A phenylalanine on a strand, set among helices and loops, marked the binding site on the target, a gamma-glutamylcyclotransferase family protein from Verrucomicrobiota. A 64-residue minibinder met this site with its second helix. All structures and binding outcomes were computational estimates, and none was measured.

Target sequence: MNTGKLLFVYGTLKRACSNHHYLSNQEFVGAARTTPGFCLYALDGFPGMVAMPDEREGVVGEIWSVDAAALVRLDGLEGLTEGMYRREIVPLLAPYANRGIEGYLYARSIQGRHEVGSTWNE

Starting binder sequence: QEAEEAIRFYKQALKELQKAYADDISEEAYDAYYALRRRHLSALFLLEEKKKKKKKKKKKKKNR

Each variant was made from the working design, the best binder up to that point, and compared with it. Mutated positions always refer to the binder and lay in its second helix unless otherwise noted.

## Variant 1: position 37

R to L at position 37 replaced an arginine that formed a salt bridge with target E82 and hydrogen-bonded to the backbone of target G76. For binding, the mutation was predicted to be highly detrimental. No reliable bound arrangement emerged, probably because leucine could not pair with the glutamate's charge.

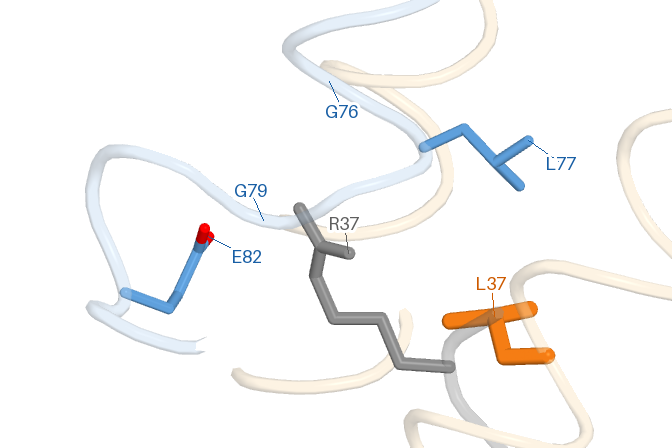
R to L at position 37, overlaid on the earlier pose, with the old side chain gray, the new one orange and target G76, L77, G79 and E82 blue. Only one of the repeated predictions is pictured each time, with dashes for its possible hydrogen bonds; only those that persist from model to model count as bonds in the text.

## Variant 2: positions 38 and 45

R to L at position 38 accompanied F to Y at position 45. Binder R38 had formed a salt bridge with target E78, hydrogen-bonded to T12 and lain against F46 and L77, while binder F45 had rested on target H21, Y22 and R73. Should the binder carry both mutations, its affinity was expected to fall steeply. The complex could not be modelled with confidence, and the two effects could not be separated.

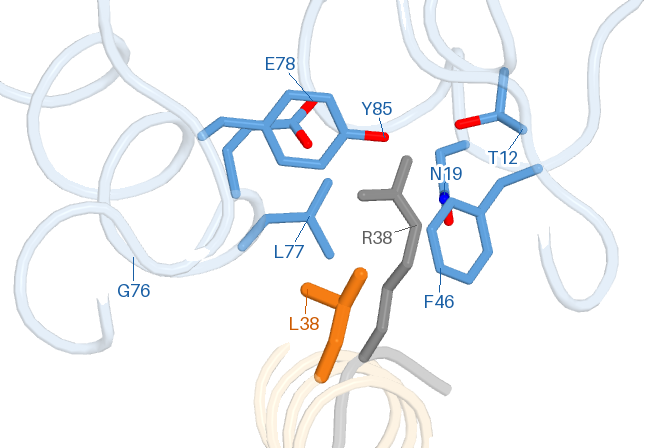
R to L at position 38, overlaid on the earlier pose, with target T12, N19, F46, L77 and E78.

## Variant 3: position 38

R to N at position 38 changed only the arginine that reached target T12 and E78. The predicted binding outlook was strongly negative. The binder found no dependable placement, suggesting that a short, neutral side chain could not replace arginine's reach and charge.

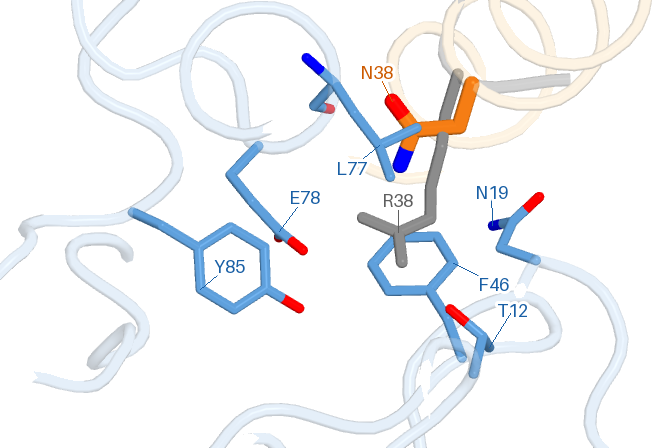
R to N at position 38, with target T12, F46, L77 and E78.

## Variant 4: position 38

R to H at position 38 put a ring in place of the same partner of target E78. The variant's computed affinity came out far behind the working design's. Its placement was uncertain, and histidine, shorter and mostly uncharged, presumably could not sustain the salt bridge.

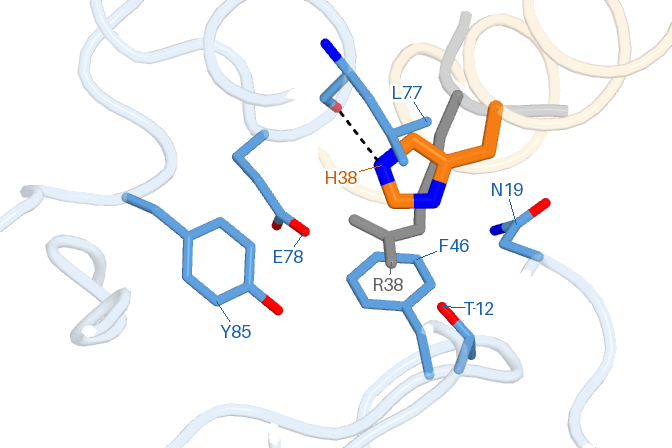
R to H at position 38, with target T12, F46, L77 and E78.

## Variant 5: position 39

R to H at position 39 altered a residue hydrogen-bonded to the backbone of target D44. For binding, the mutation was predicted to be neutral, and it was not kept. Histidine made the same backbone contact, which apparently did not require arginine's charge.

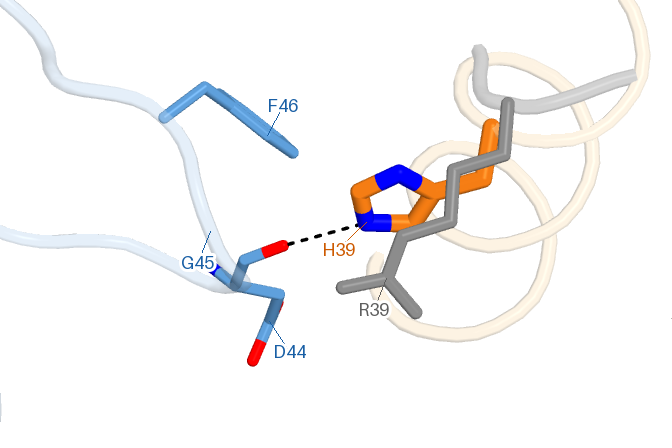
R to H at position 39, with target D44, G45 and F46.

## Variant 6: position 35

A to V at position 35 enlarged a side chain nestled against target D44 and F46. With valine there, affinity was expected to fall. Valine only grazed target L43, D44 and F46. Binder K11 and L14 gained contacts with target T81 and E82, respectively, and the hydrogen bond to the target E82 backbone passed from binder Y30 to Y34. The branched side chain may have shifted the helix out of its close fit.

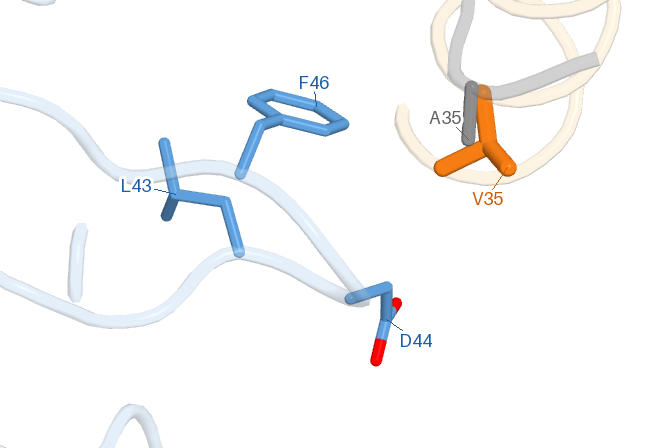
A to V at position 35, with target L43, D44 and F46.

## Variant 7: position 49

E to L at position 49 replaced a glutamate with no lasting target contact. The predicted binding outlook was positive, and this variant became the working design. Leucine settled against target H21, probably extending the nonpolar cover that binder F45 and L46 gave that ring.

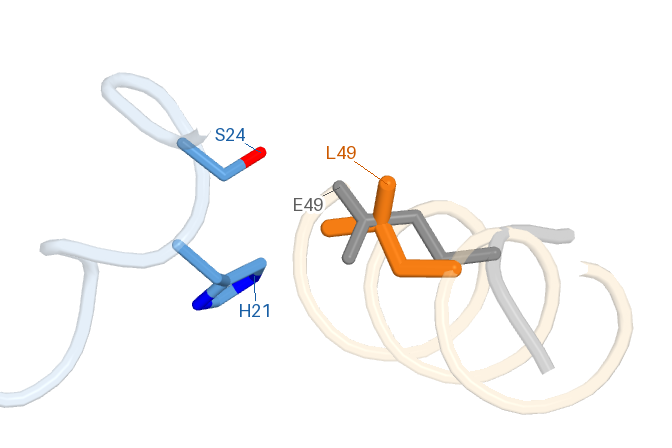
E to L at position 49, with target H21 and S24.

## Variant 8: position 37

R to K at position 37 exchanged the arginine that engaged target E82 and the G76 backbone. Modelled affinity came out about even, and arginine stayed. Lysine kept the salt bridge without the backbone bond, suggesting that positive charge was what mattered here.

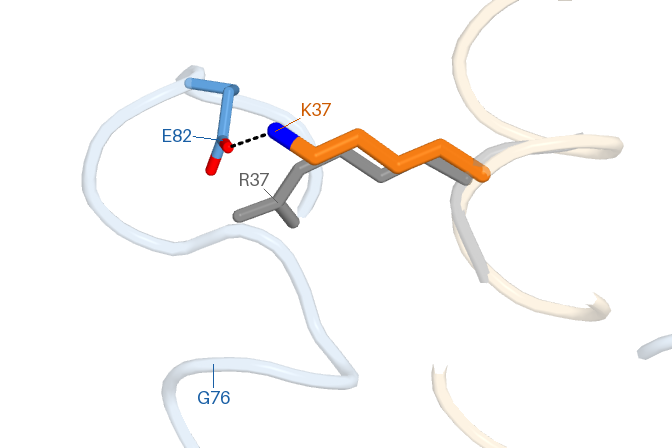
R to K at position 37, with target G76 and E82.

## Variant 9: positions 25 and 33

I to P at position 25, in a loop, was paired with Y to T at position 33. Neither original residue touched the target consistently. For binding, the pair was predicted to be beneficial, and both mutations were carried forward. The new residues also lacked stable contacts, and binder R37 lost its bond to the target G76 backbone. Contacts therefore did not explain the gain, and neither mutation could be credited alone.

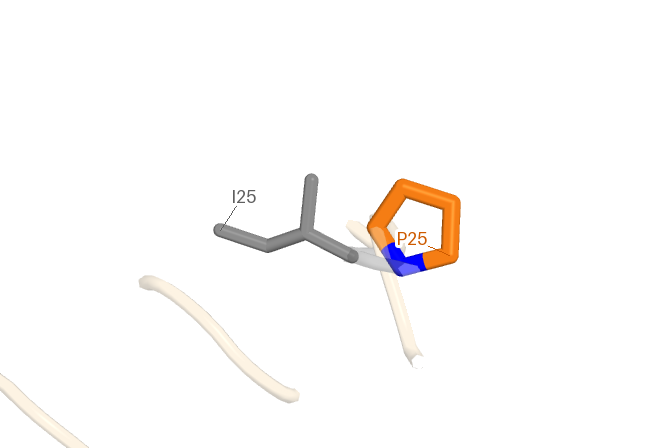
I to P at position 25, with no target residue near enough to draw.

## Variant 10: position 27

E to W at position 27 replaced a salt-bridge partner of target R108. Should the binder carry tryptophan there, its affinity was expected to drop. The ring lay against target R108, while binder Y30 lost its packing with target M84 and R108 and traded its backbone bond to target E82 for simple contact. The lost charge pair and the disturbed tyrosine may both have contributed.

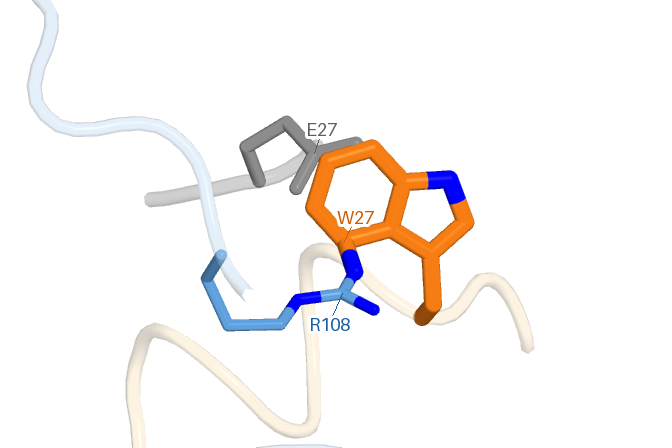
E to W at position 27, with the old binder overlaid on the new pose beside target R108.

## Variant 11: position 41

L to M at position 41 changed a residue whose backbone hydrogen-bonded to target Y22. The computed binding outlook was neutral, so leucine remained. Methionine preserved that bond and added packing against target G76 and L77, a gain perhaps offset by the cost of ordering a flexible side chain.

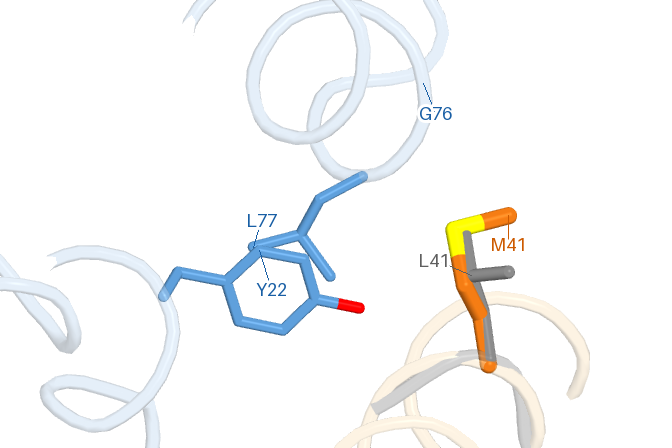
L to M at position 41, with target Y22, G76 and L77.

## Variant 12: positions 39 and 40

R to L at position 39 came with H to Y at position 40. In the working design, R39 only brushed target D44 and G45, and binder H40 had no regular target partner. Predicted affinity came out far behind. No convincing complex formed, and the sparse original contacts did not explain so large a loss.

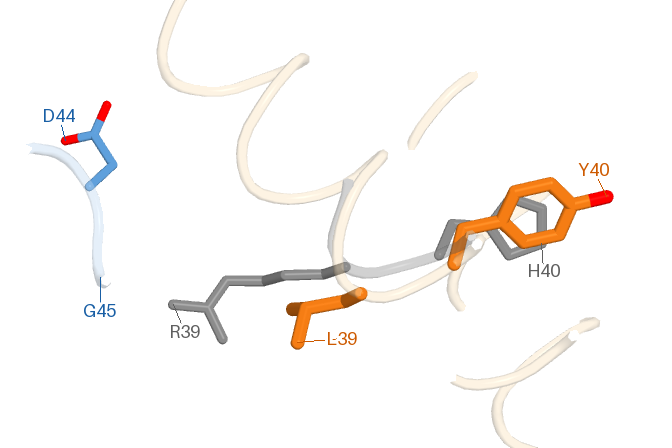
R to L at position 39 and H to Y at position 40, with target D44 and G45.

## Variant 13: position 39

R to Y at position 39 changed just the arginine that skimmed target D44 and G45. For binding, the mutation was predicted to be detrimental. Tyrosine bonded to the target D44 backbone and leaned on target F46, and binder E27 and D31 gained packing against target R108. However, binder Y30 lost its hold on target E82 and R108, and binder L41 lost its bond to target Y22. Accommodating the larger ring probably cost more elsewhere than it gained locally.

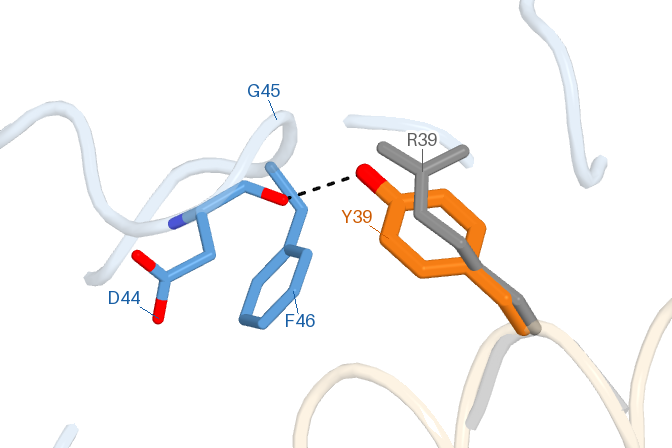
R to Y at position 39, with target D44, G45 and F46.

## Variant 14: position 42

S to P at position 42 replaced a serine that hydrogen-bonded to target N19 and H21, reaching the latter through its backbone as well. With proline there, affinity was expected to fall sharply. No trustworthy bound structure resulted, plausibly because proline lacks the hydroxyl and tends to distort helices.

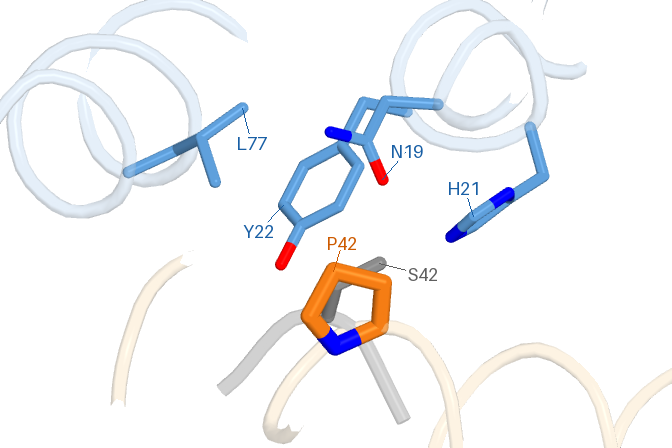
S to P at position 42, with target N19, H21, Y22 and L77.

## Variant 15: position 45

F to W at position 45 enlarged the ring lying against target H21, Y22 and R73. The predicted binding outlook was neutral, and phenylalanine was retained. Tryptophan touched the same residues, suggesting that this patch accepted a larger aromatic group without rewarding it.

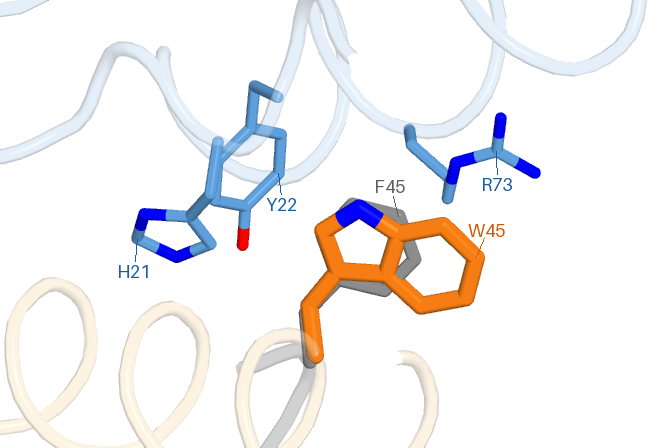
F to W at position 45, with target H21, Y22 and R73.

## Variant 16: positions 38 and 42

R to L at position 38 and S to R at position 42 changed the partner of target T12 and E78 and that of target N19 and H21, respectively. Computed affinity came out far behind the working design's. The binder could not be placed reliably, so an arginine one helical turn along apparently did not substitute for the original.

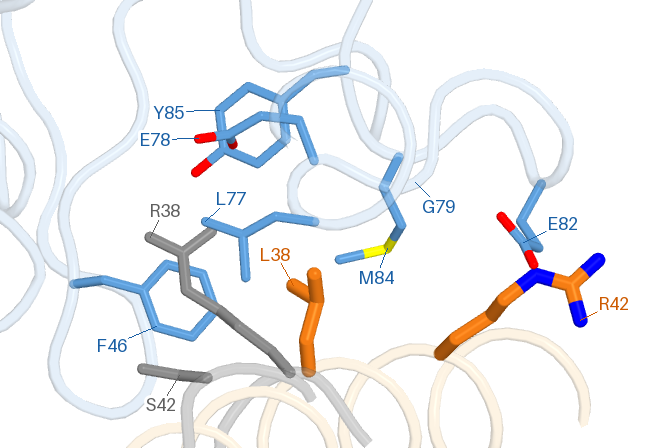
R to L at position 38 and S to R at position 42, with target F46, L77, E78, E82 and Y85.

## Variant 17: positions 38 and 45

R to E at position 38 reversed the charge facing target E78, while F to Y at position 45 added a hydroxyl to the ring on target H21, Y22 and R73. For binding, the pair was predicted to be severely detrimental. The bound geometry was unresolved. Repulsion between the glutamates was a plausible cause, although neither mutation was tested alone.

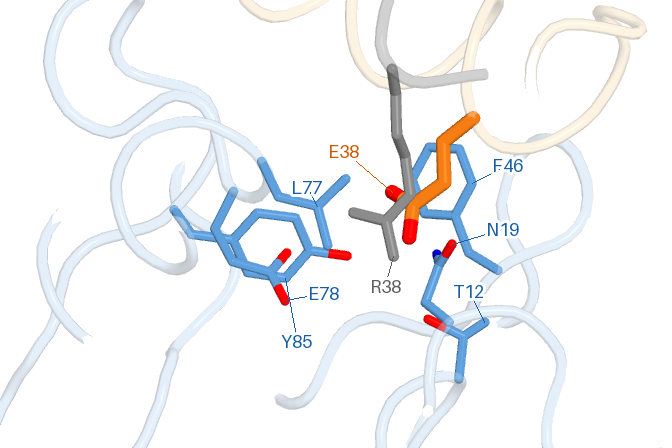
R to E at position 38, overlaid on the earlier pose, with target T12, F46, L77 and E78.

## Variant 18: positions 42 and 45

S to Q at position 42 and F to D at position 45 replaced the serine bonded to target N19 and H21 and the ring covering target H21, Y22 and R73. Should the binder carry both, its affinity was expected to fall greatly. No well-defined complex emerged. Crowding by glutamine, loss of aromatic packing or both could have been responsible.

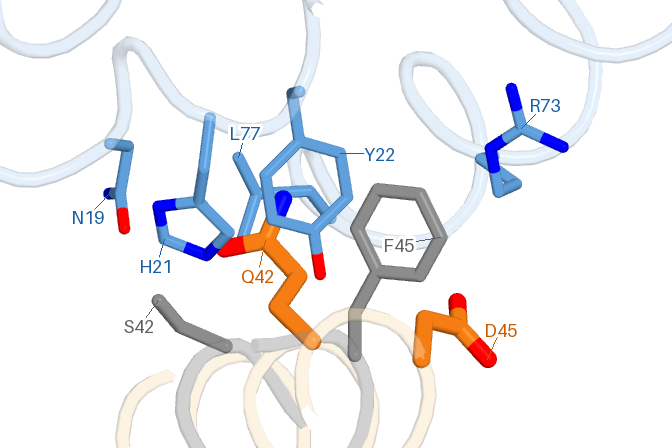
S to Q at position 42 and F to D at position 45, overlaid on the earlier pose, with target N19, H21, Y22 and R73.

## Variant 19: position 29

A to I at position 29 enlarged a residue without a persistent target contact. The predicted binding outlook was positive, and the mutation was kept. Isoleucine did not engage the target either, leaving the improvement unexplained by contacts.

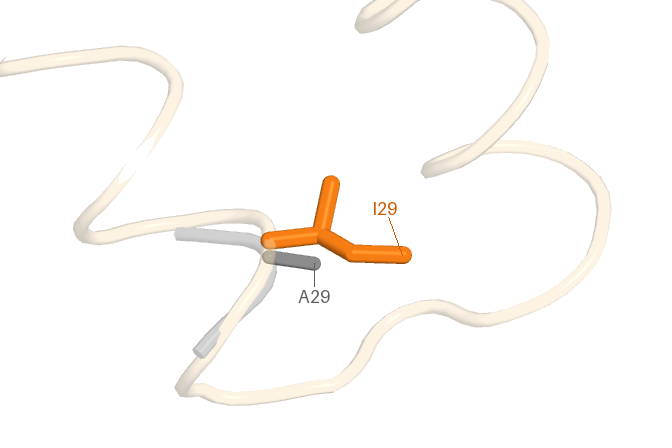
A to I at position 29, with no target residue near enough to draw.

## The final design and the target's preferences

Variant 19 was the best design overall, with a confidently modelled interface and far better predicted binding than the start. It carried I to P at position 25, A to I at position 29, Y to T at position 33 and E to L at position 49, of which only the last touched the target consistently.

Final binder sequence: QEAEEAIRFYKQALKELQKAYADDPSEEIYDATYALRRRHLSALFLLELKKKKKKKKKKKKKNR

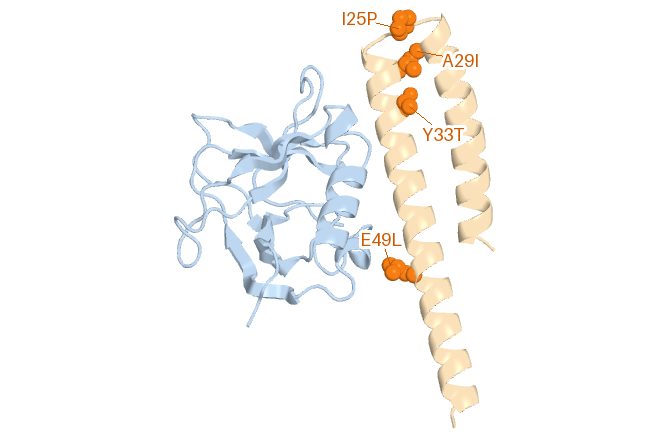
The final complex, with the target pale blue, the binder pale orange and the side chains that differ from the start as orange spheres.

The predictions favored a helix with arginine at position 38, reaching target T12 and E78 alongside F46 and L77. They also favored a positive charge at position 37 for target E82, a small alanine at 35, and serine at 42 for target N19 and H21. Around target H21, phenylalanine or tryptophan suited position 45, and leucine suited 49. Binder Y30 and Y34 against target M84, binder D31 paired with target R108, and binder L46 on target H21 also carried the interface but were never varied.

The predictions disfavored every tested replacement at position 38, as well as leucine at 37, valine at 35 and proline at 42. Larger residues at 42 and aspartate at 45 fared poorly too, though only tested in double mutations. Bulky aromatic residues at positions 27 and 39 were likewise disfavored, as their new contacts came at the expense of those made by binder Y30.